Client: The target is a bacterial phytanoyl-CoA dioxygenase family protein: MPYQEEQSVEPTSIREGKPFSKTHTNEIVRNFKRDGFVLIPGVLKLDEIEAVRAKVDELFEPPRLAKLTQSGHKGSNAFIIWHLNELDRIFCDMLVREPIYSLMEAIFGPGFQQCGNQVLRNGRDQSIDLWHVDNALWFPLPEDVPRHDPRIEMPIFWLTVQIALSDIGTIDHGPSQYVPVSHYSGRQPPKTGTPEFEGRGPVSILCKAGDIYLHNSQCWHRGTPNRSGKLRYLLQQQYGQAWAFRRYNAYINQKMPEHLLEGASQLLLDVLGSFRFNPEDWYR

The starting minibinder is: MLEIVKNYVKSLVEYAKSSNGEIAIYAFRYFIYHLKNKLDFSDEVIQELIDFFEELMGDDDIFDF

Consultant: All the structures and effects here are computed predictions, not measurements.

Client: What do Tyr8→Ile and Ser11→Val do to the binder?

Consultant: Together they are predicted to weaken binding. The original residues both contact target Phe139 and hydrogen-bond to the target backbone, Tyr8 at Asp149 and Ser11 at Pro140. Losing their hydroxyls may matter, but this candidate cannot be placed reliably.

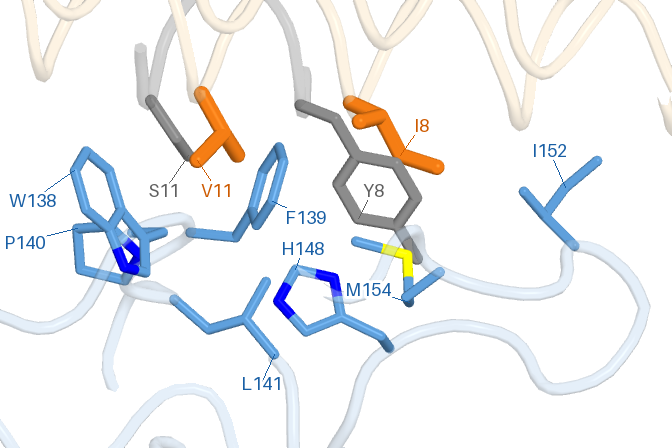
Tyr8→Ile and Ser11→Val, with old side chains gray, new ones orange, and target residues, including Phe139 and Pro140, blue. Each close-up shows one of several predicted models, with close polar atoms joined by dashes; only those that persist from model to model count as bonds in the text.

Client: And Ile4→Arg?

Consultant: It is expected to reduce affinity sharply. Ile4, in the binder's first helix, rests against target Asp149 and Ile152. Arginine's placement is uncertain, but a long, charged side chain may suit Ile152 poorly.

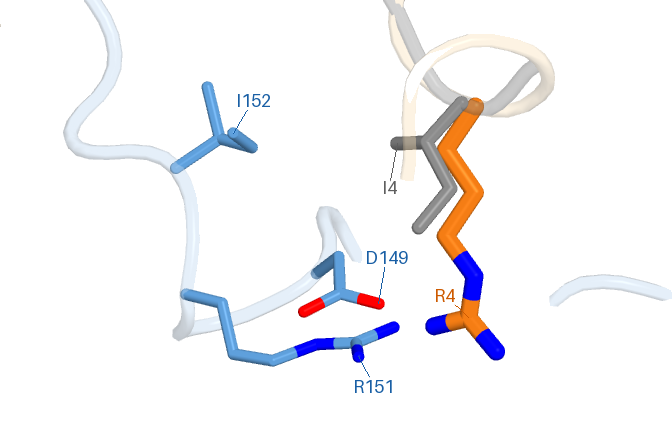
Ile4→Arg, overlaid on the earlier pose, near target Asp149, Arg151 and Ile152.

Client: What about Ala27→Asn with Phe65→Tyr?

Consultant: This candidate is predicted to bind far worse. Ala27, in the binder's second helix, meets target Phe157 and Trp243, while binder Phe65 has no steady contact. A larger, polar residue might fit those rings badly, though the pose is unresolved and neither edit is isolated.

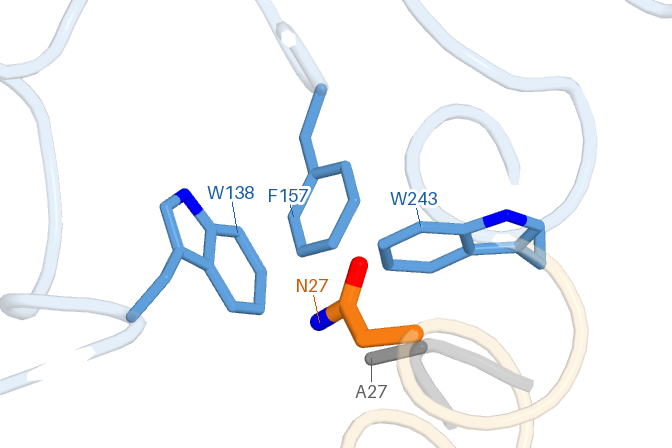
Ala27→Asn, overlaid on the earlier pose, near target Phe157 and Trp243.

Client: How does Tyr30→His fare?

Consultant: The modelled interface deteriorates. Tyr30 lies against target Pro155, Phe157 and Trp243, hydrogen-bonding to Gln241 and the Phe108 backbone. Histidine may be too short to span that patch, although its position is unclear.

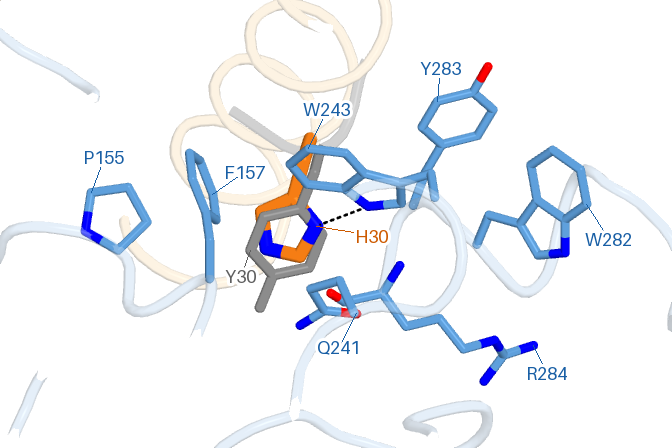
Tyr30→His with target Pro155, Phe157, Gln241 and Trp243.

Client: And Tyr8→His with Tyr30→Phe?

Consultant: The pair is predicted to be deleterious. Phenylalanine lacks Tyr30's hydrogen-bonding hydroxyl, and histidine offers less nonpolar surface to target Phe139, Ile152 and Met154. Either could contribute, and no dependable pose emerges.

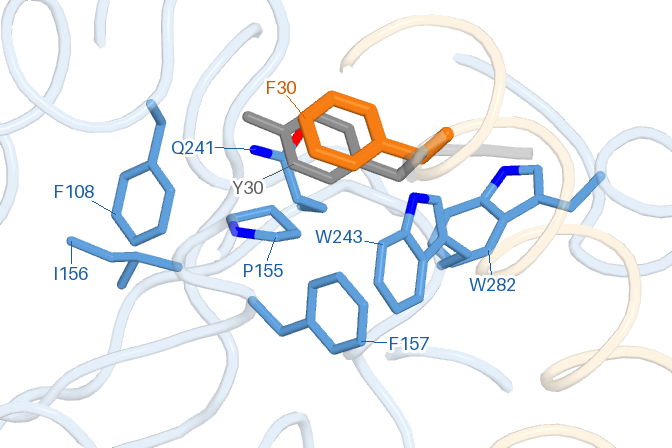
Tyr30→Phe with target Phe108, Phe157 and Gln241.

Client: What happens with Lys38→Tyr and Phe41→Tyr?

Consultant: They are expected to reduce affinity. Lys38 sits near the like-charged target Lys33 but hydrogen-bonds to the backbone of target Ile107; Phe41 grazes target Ile152. Losing that bond might outweigh any relief from repulsion, but the new geometry is uncertain.

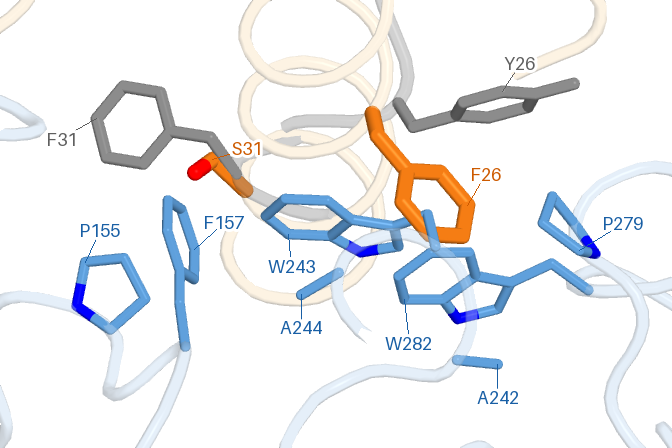
Tyr26→Phe and Phe31→Ser, overlaid on the earlier pose, near target Pro155 and Trp243.

Client: What about Tyr26→Phe with Phe31→Ser, which precedes that pair?

Consultant: Predicted binding weakens greatly. Tyr26 leans on target Trp243, and Phe31 on target Phe139 and Pro155. Serine would give up much nonpolar contact, a plausible cause, though the edits come together and the pose is unsettled. As with Lys38→Tyr and Phe41→Tyr, the starting design remains the incumbent.

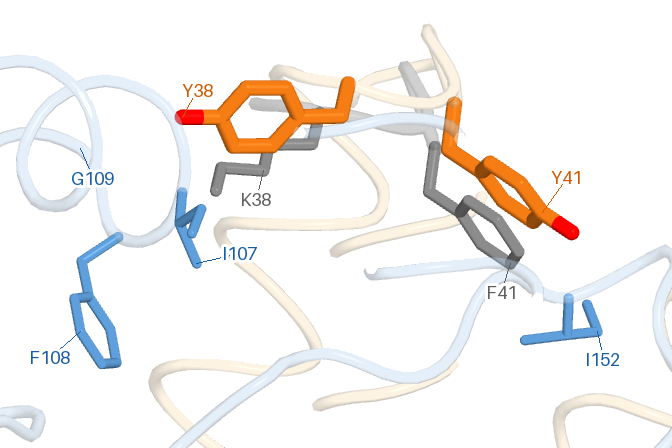
Lys38→Tyr and Phe41→Tyr with target Ile107 and Ile152.

Client: Leu12→Phe on its own?

Consultant: It is predicted to be strongly deleterious. Leu12 nestles against target Phe139. A bulky, rigid ring may fit there less well, though no reliable pose shows how.

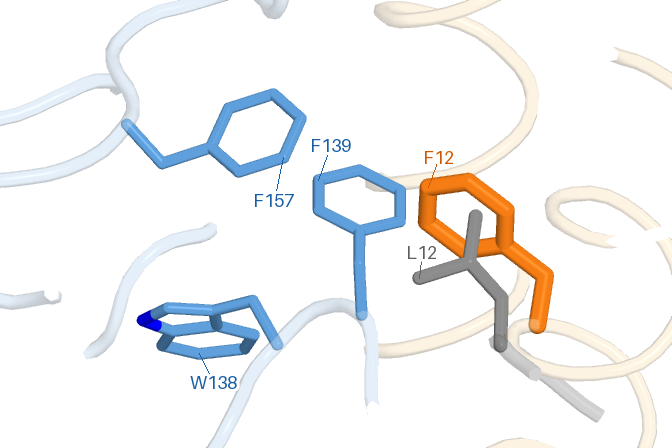
Leu12→Phe with target Trp138, Phe139 and Phe157.

Client: And Tyr26→Ile with Lys38→Ser?

Consultant: The modelled interface deteriorates badly. The edits remove the ring beside target Trp243 and the long side chain reaching the backbone of target Ile107. Either loss could matter; the replacements cannot be located with confidence.

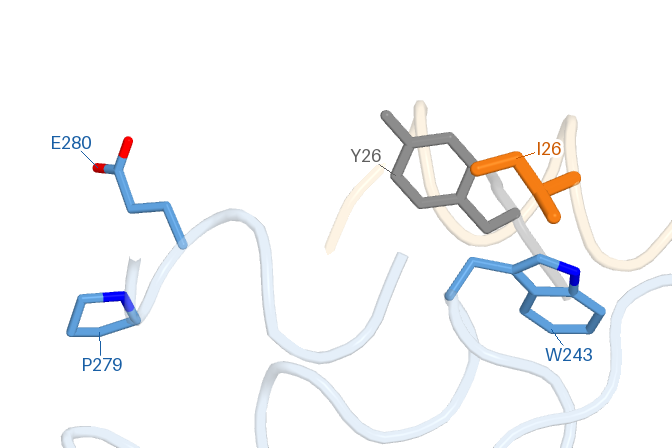
Tyr26→Ile with target Trp243, Pro279 and Glu280.

Client: What about Ser11→Gly with Leu39→His?

Consultant: This candidate is predicted to bind better and becomes the incumbent. Leu39 only skims target Ile152 and Glu153, whereas His39 settles against both and hydrogen-bonds to the Glu153 backbone. Gly11 gives up serine's bond to target Pro140. Elsewhere, binder Tyr8 gains contact with target Leu141, and binder Lys38 loses its backbone bond. Histidine's contacts may outweigh the losses, but neither edit can be credited separately.

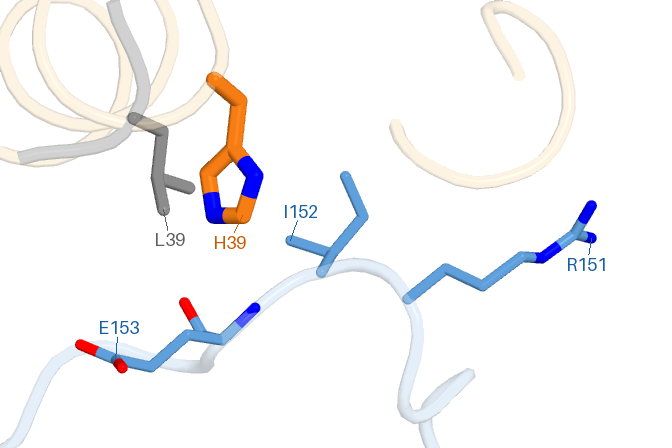
Leu39→His with target Arg151, Ile152 and Glu153.

Client: From there, Tyr8→Asn and Gly11→Pro?

Consultant: They are expected to reduce affinity greatly. Asparagine is unlikely to replace tyrosine's broad contact with target Phe139, Leu141, Ile152 and Met154, and proline may distort the first helix. Without a trustworthy pose, both remain inferences.

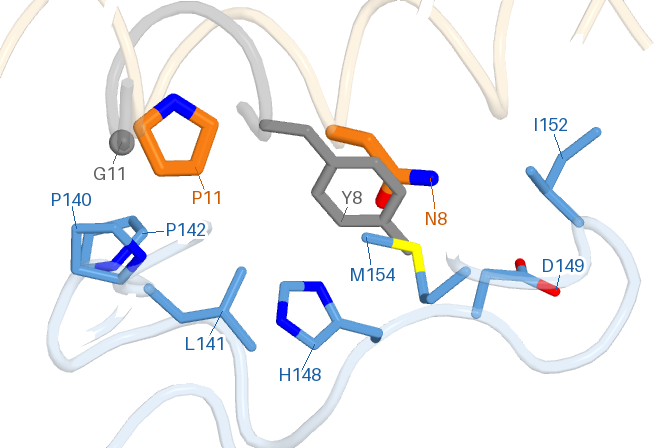
Tyr8→Asn and Gly11→Pro with target Pro140, Leu141 and Ile152.

Client: And Tyr8→Met with His34→Phe?

Consultant: The modelled interface improves, and both edits join the incumbent. Met8 keeps target Phe139, Ile152 and Met154 while giving up Leu141, His148 and the Asp149 bond. Phe34 exchanges histidine's bond to the target Glu153 backbone for packing against Glu153 and Pro155. Nonpolar fit apparently compensates for the lost bonds, though each edit's share is unknown.

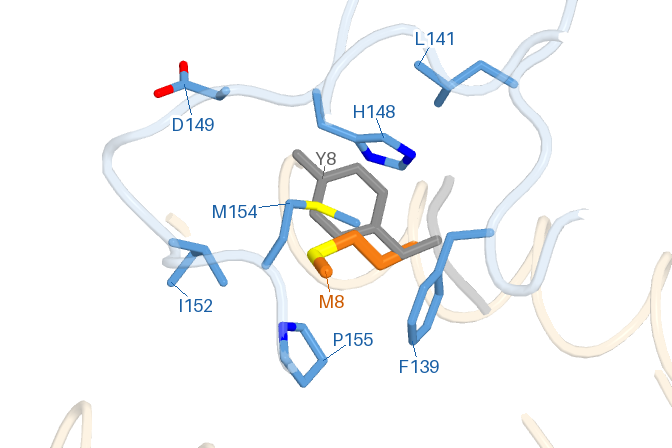
Tyr8→Met with target Phe139, Ile152 and Met154.

Client: How do Leu12→Met and Tyr15→Met fare?

Consultant: They are predicted to weaken binding severely. Met12 still meets target Phe139, while Met15 retains target Trp138 but loses Ala136. Binder Tyr26 also parts from target Tyr283. The original shapes may fit this target loop more snugly.

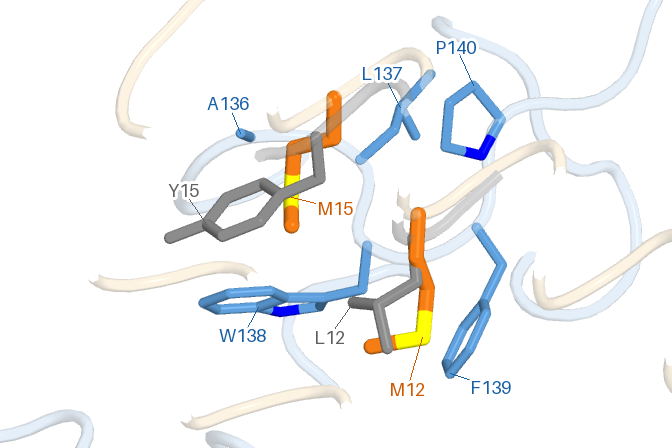
Leu12→Met and Tyr15→Met with target Ala136, Trp138 and Phe139.

Client: Leu12→Tyr with Phe41→Ile?

Consultant: That candidate is predicted to bind much worse. Tyr12 still touches target Phe139, but Ile41 loses the contact with target Ile152, and binder Met1 leaves target Arg151. Gains elsewhere, including binder Tyr15 against target Leu137 and Pro140, do not compensate. Every candidate replacing Leu12 fares badly, suggesting that leucine's shape matters.

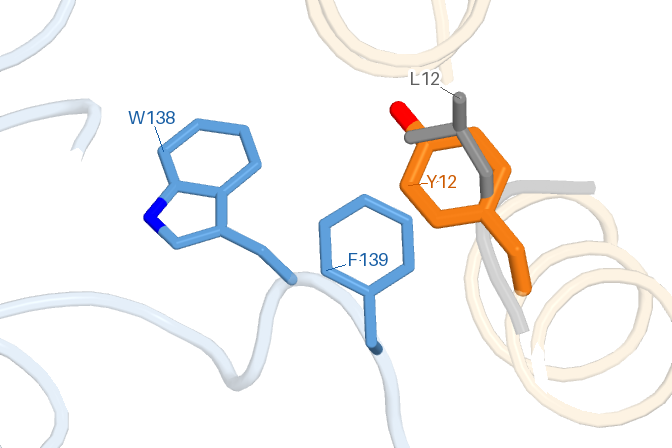
Leu12→Tyr with target Trp138 and Phe139.

Client: What about Ile4→Ser with Tyr26→Leu?

Consultant: The pair is predicted to be neutral, so the incumbent stays. Ser4 loses target Arg151 and Ile152 but hydrogen-bonds to Asp149. Leu26 keeps target Trp243, adds Phe277 and Pro279, and bonds through its own backbone to Tyr283. Binder Phe41 loses target Ile152. Gains and losses may cancel.

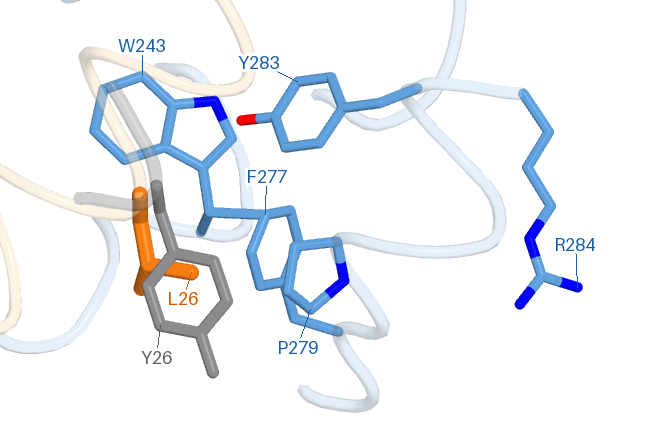
Tyr26→Leu with target Trp243, Phe277, Pro279 and Tyr283.

Client: And Ile23→Ala?

Consultant: It is predicted to be deleterious. Ile23 reaches target Trp138 and Trp243, whereas alanine makes no steady contact, probably because it is too short.

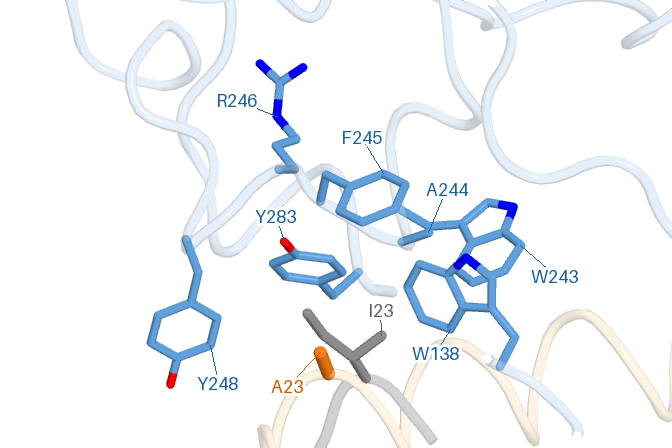
Ile23→Ala with target Trp138 and Trp243.

Client: What does Asn7→Ile do?

Consultant: It is expected to enhance affinity, and it is kept. Asn7 has no steady target contact, and Ile7 just brushes target Leu141, while binder Tyr26 loses target Tyr283. A nonpolar neighbor may suit Leu141, but these contacts do not really explain the gain.

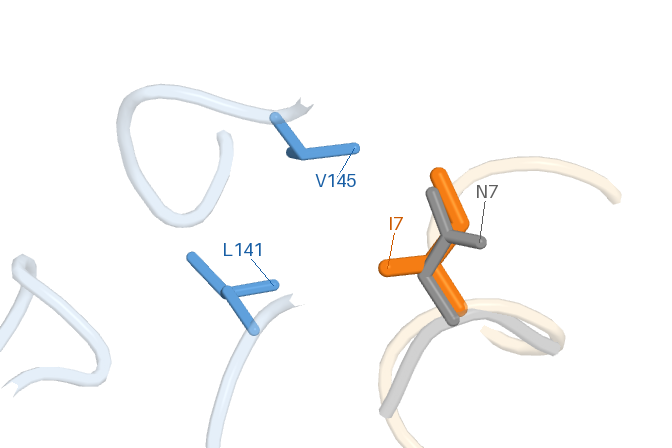
Asn7→Ile with target Leu141 and Val145.

Client: Which design is best overall?

Consultant: The one carrying Asn7→Ile, Tyr8→Met, Ser11→Gly, His34→Phe and Leu39→His. It is predicted to bind far better than the start, with a confidently modelled interface: MLEIVKIMVKGLVEYAKSSNGEIAIYAFRYFIYFLKNKHDFSDEVIQELIDFFEELMGDDDIFDF

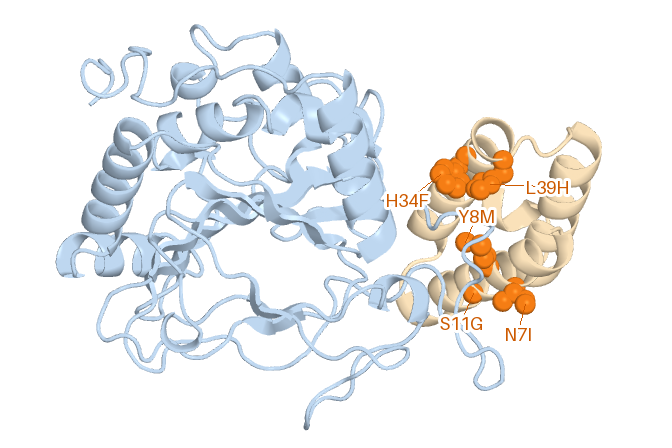
The final complex, with the target pale blue, the binder pale orange, and side chains differing from the start as orange spheres.

Client: What does this target want from a binder?

Consultant: The predictions favor a largely nonpolar face laid across the target's loops. On the binder's first helix, that means aliphatic Ile4 and Val5 against target Ile152, Met8 and Leu12 against target Phe139, and aromatic Tyr15 against target Trp138.

On the second helix, they favor Ile23 reaching the target's tryptophans, a small Ala27 beside target Phe157, and the rings of Phe31 and Phe34 against target Pro155. Binder Tyr30 and His39 add hydrogen bonds to target Gln241 and the Glu153 backbone, respectively.

They argue against arginine at binder position 4, replacing Leu12, trimming Ile23 to alanine and histidine at 30. Polar residues at 27 or 31 and proline at 11 also look unfavorable, although that evidence comes only from paired edits.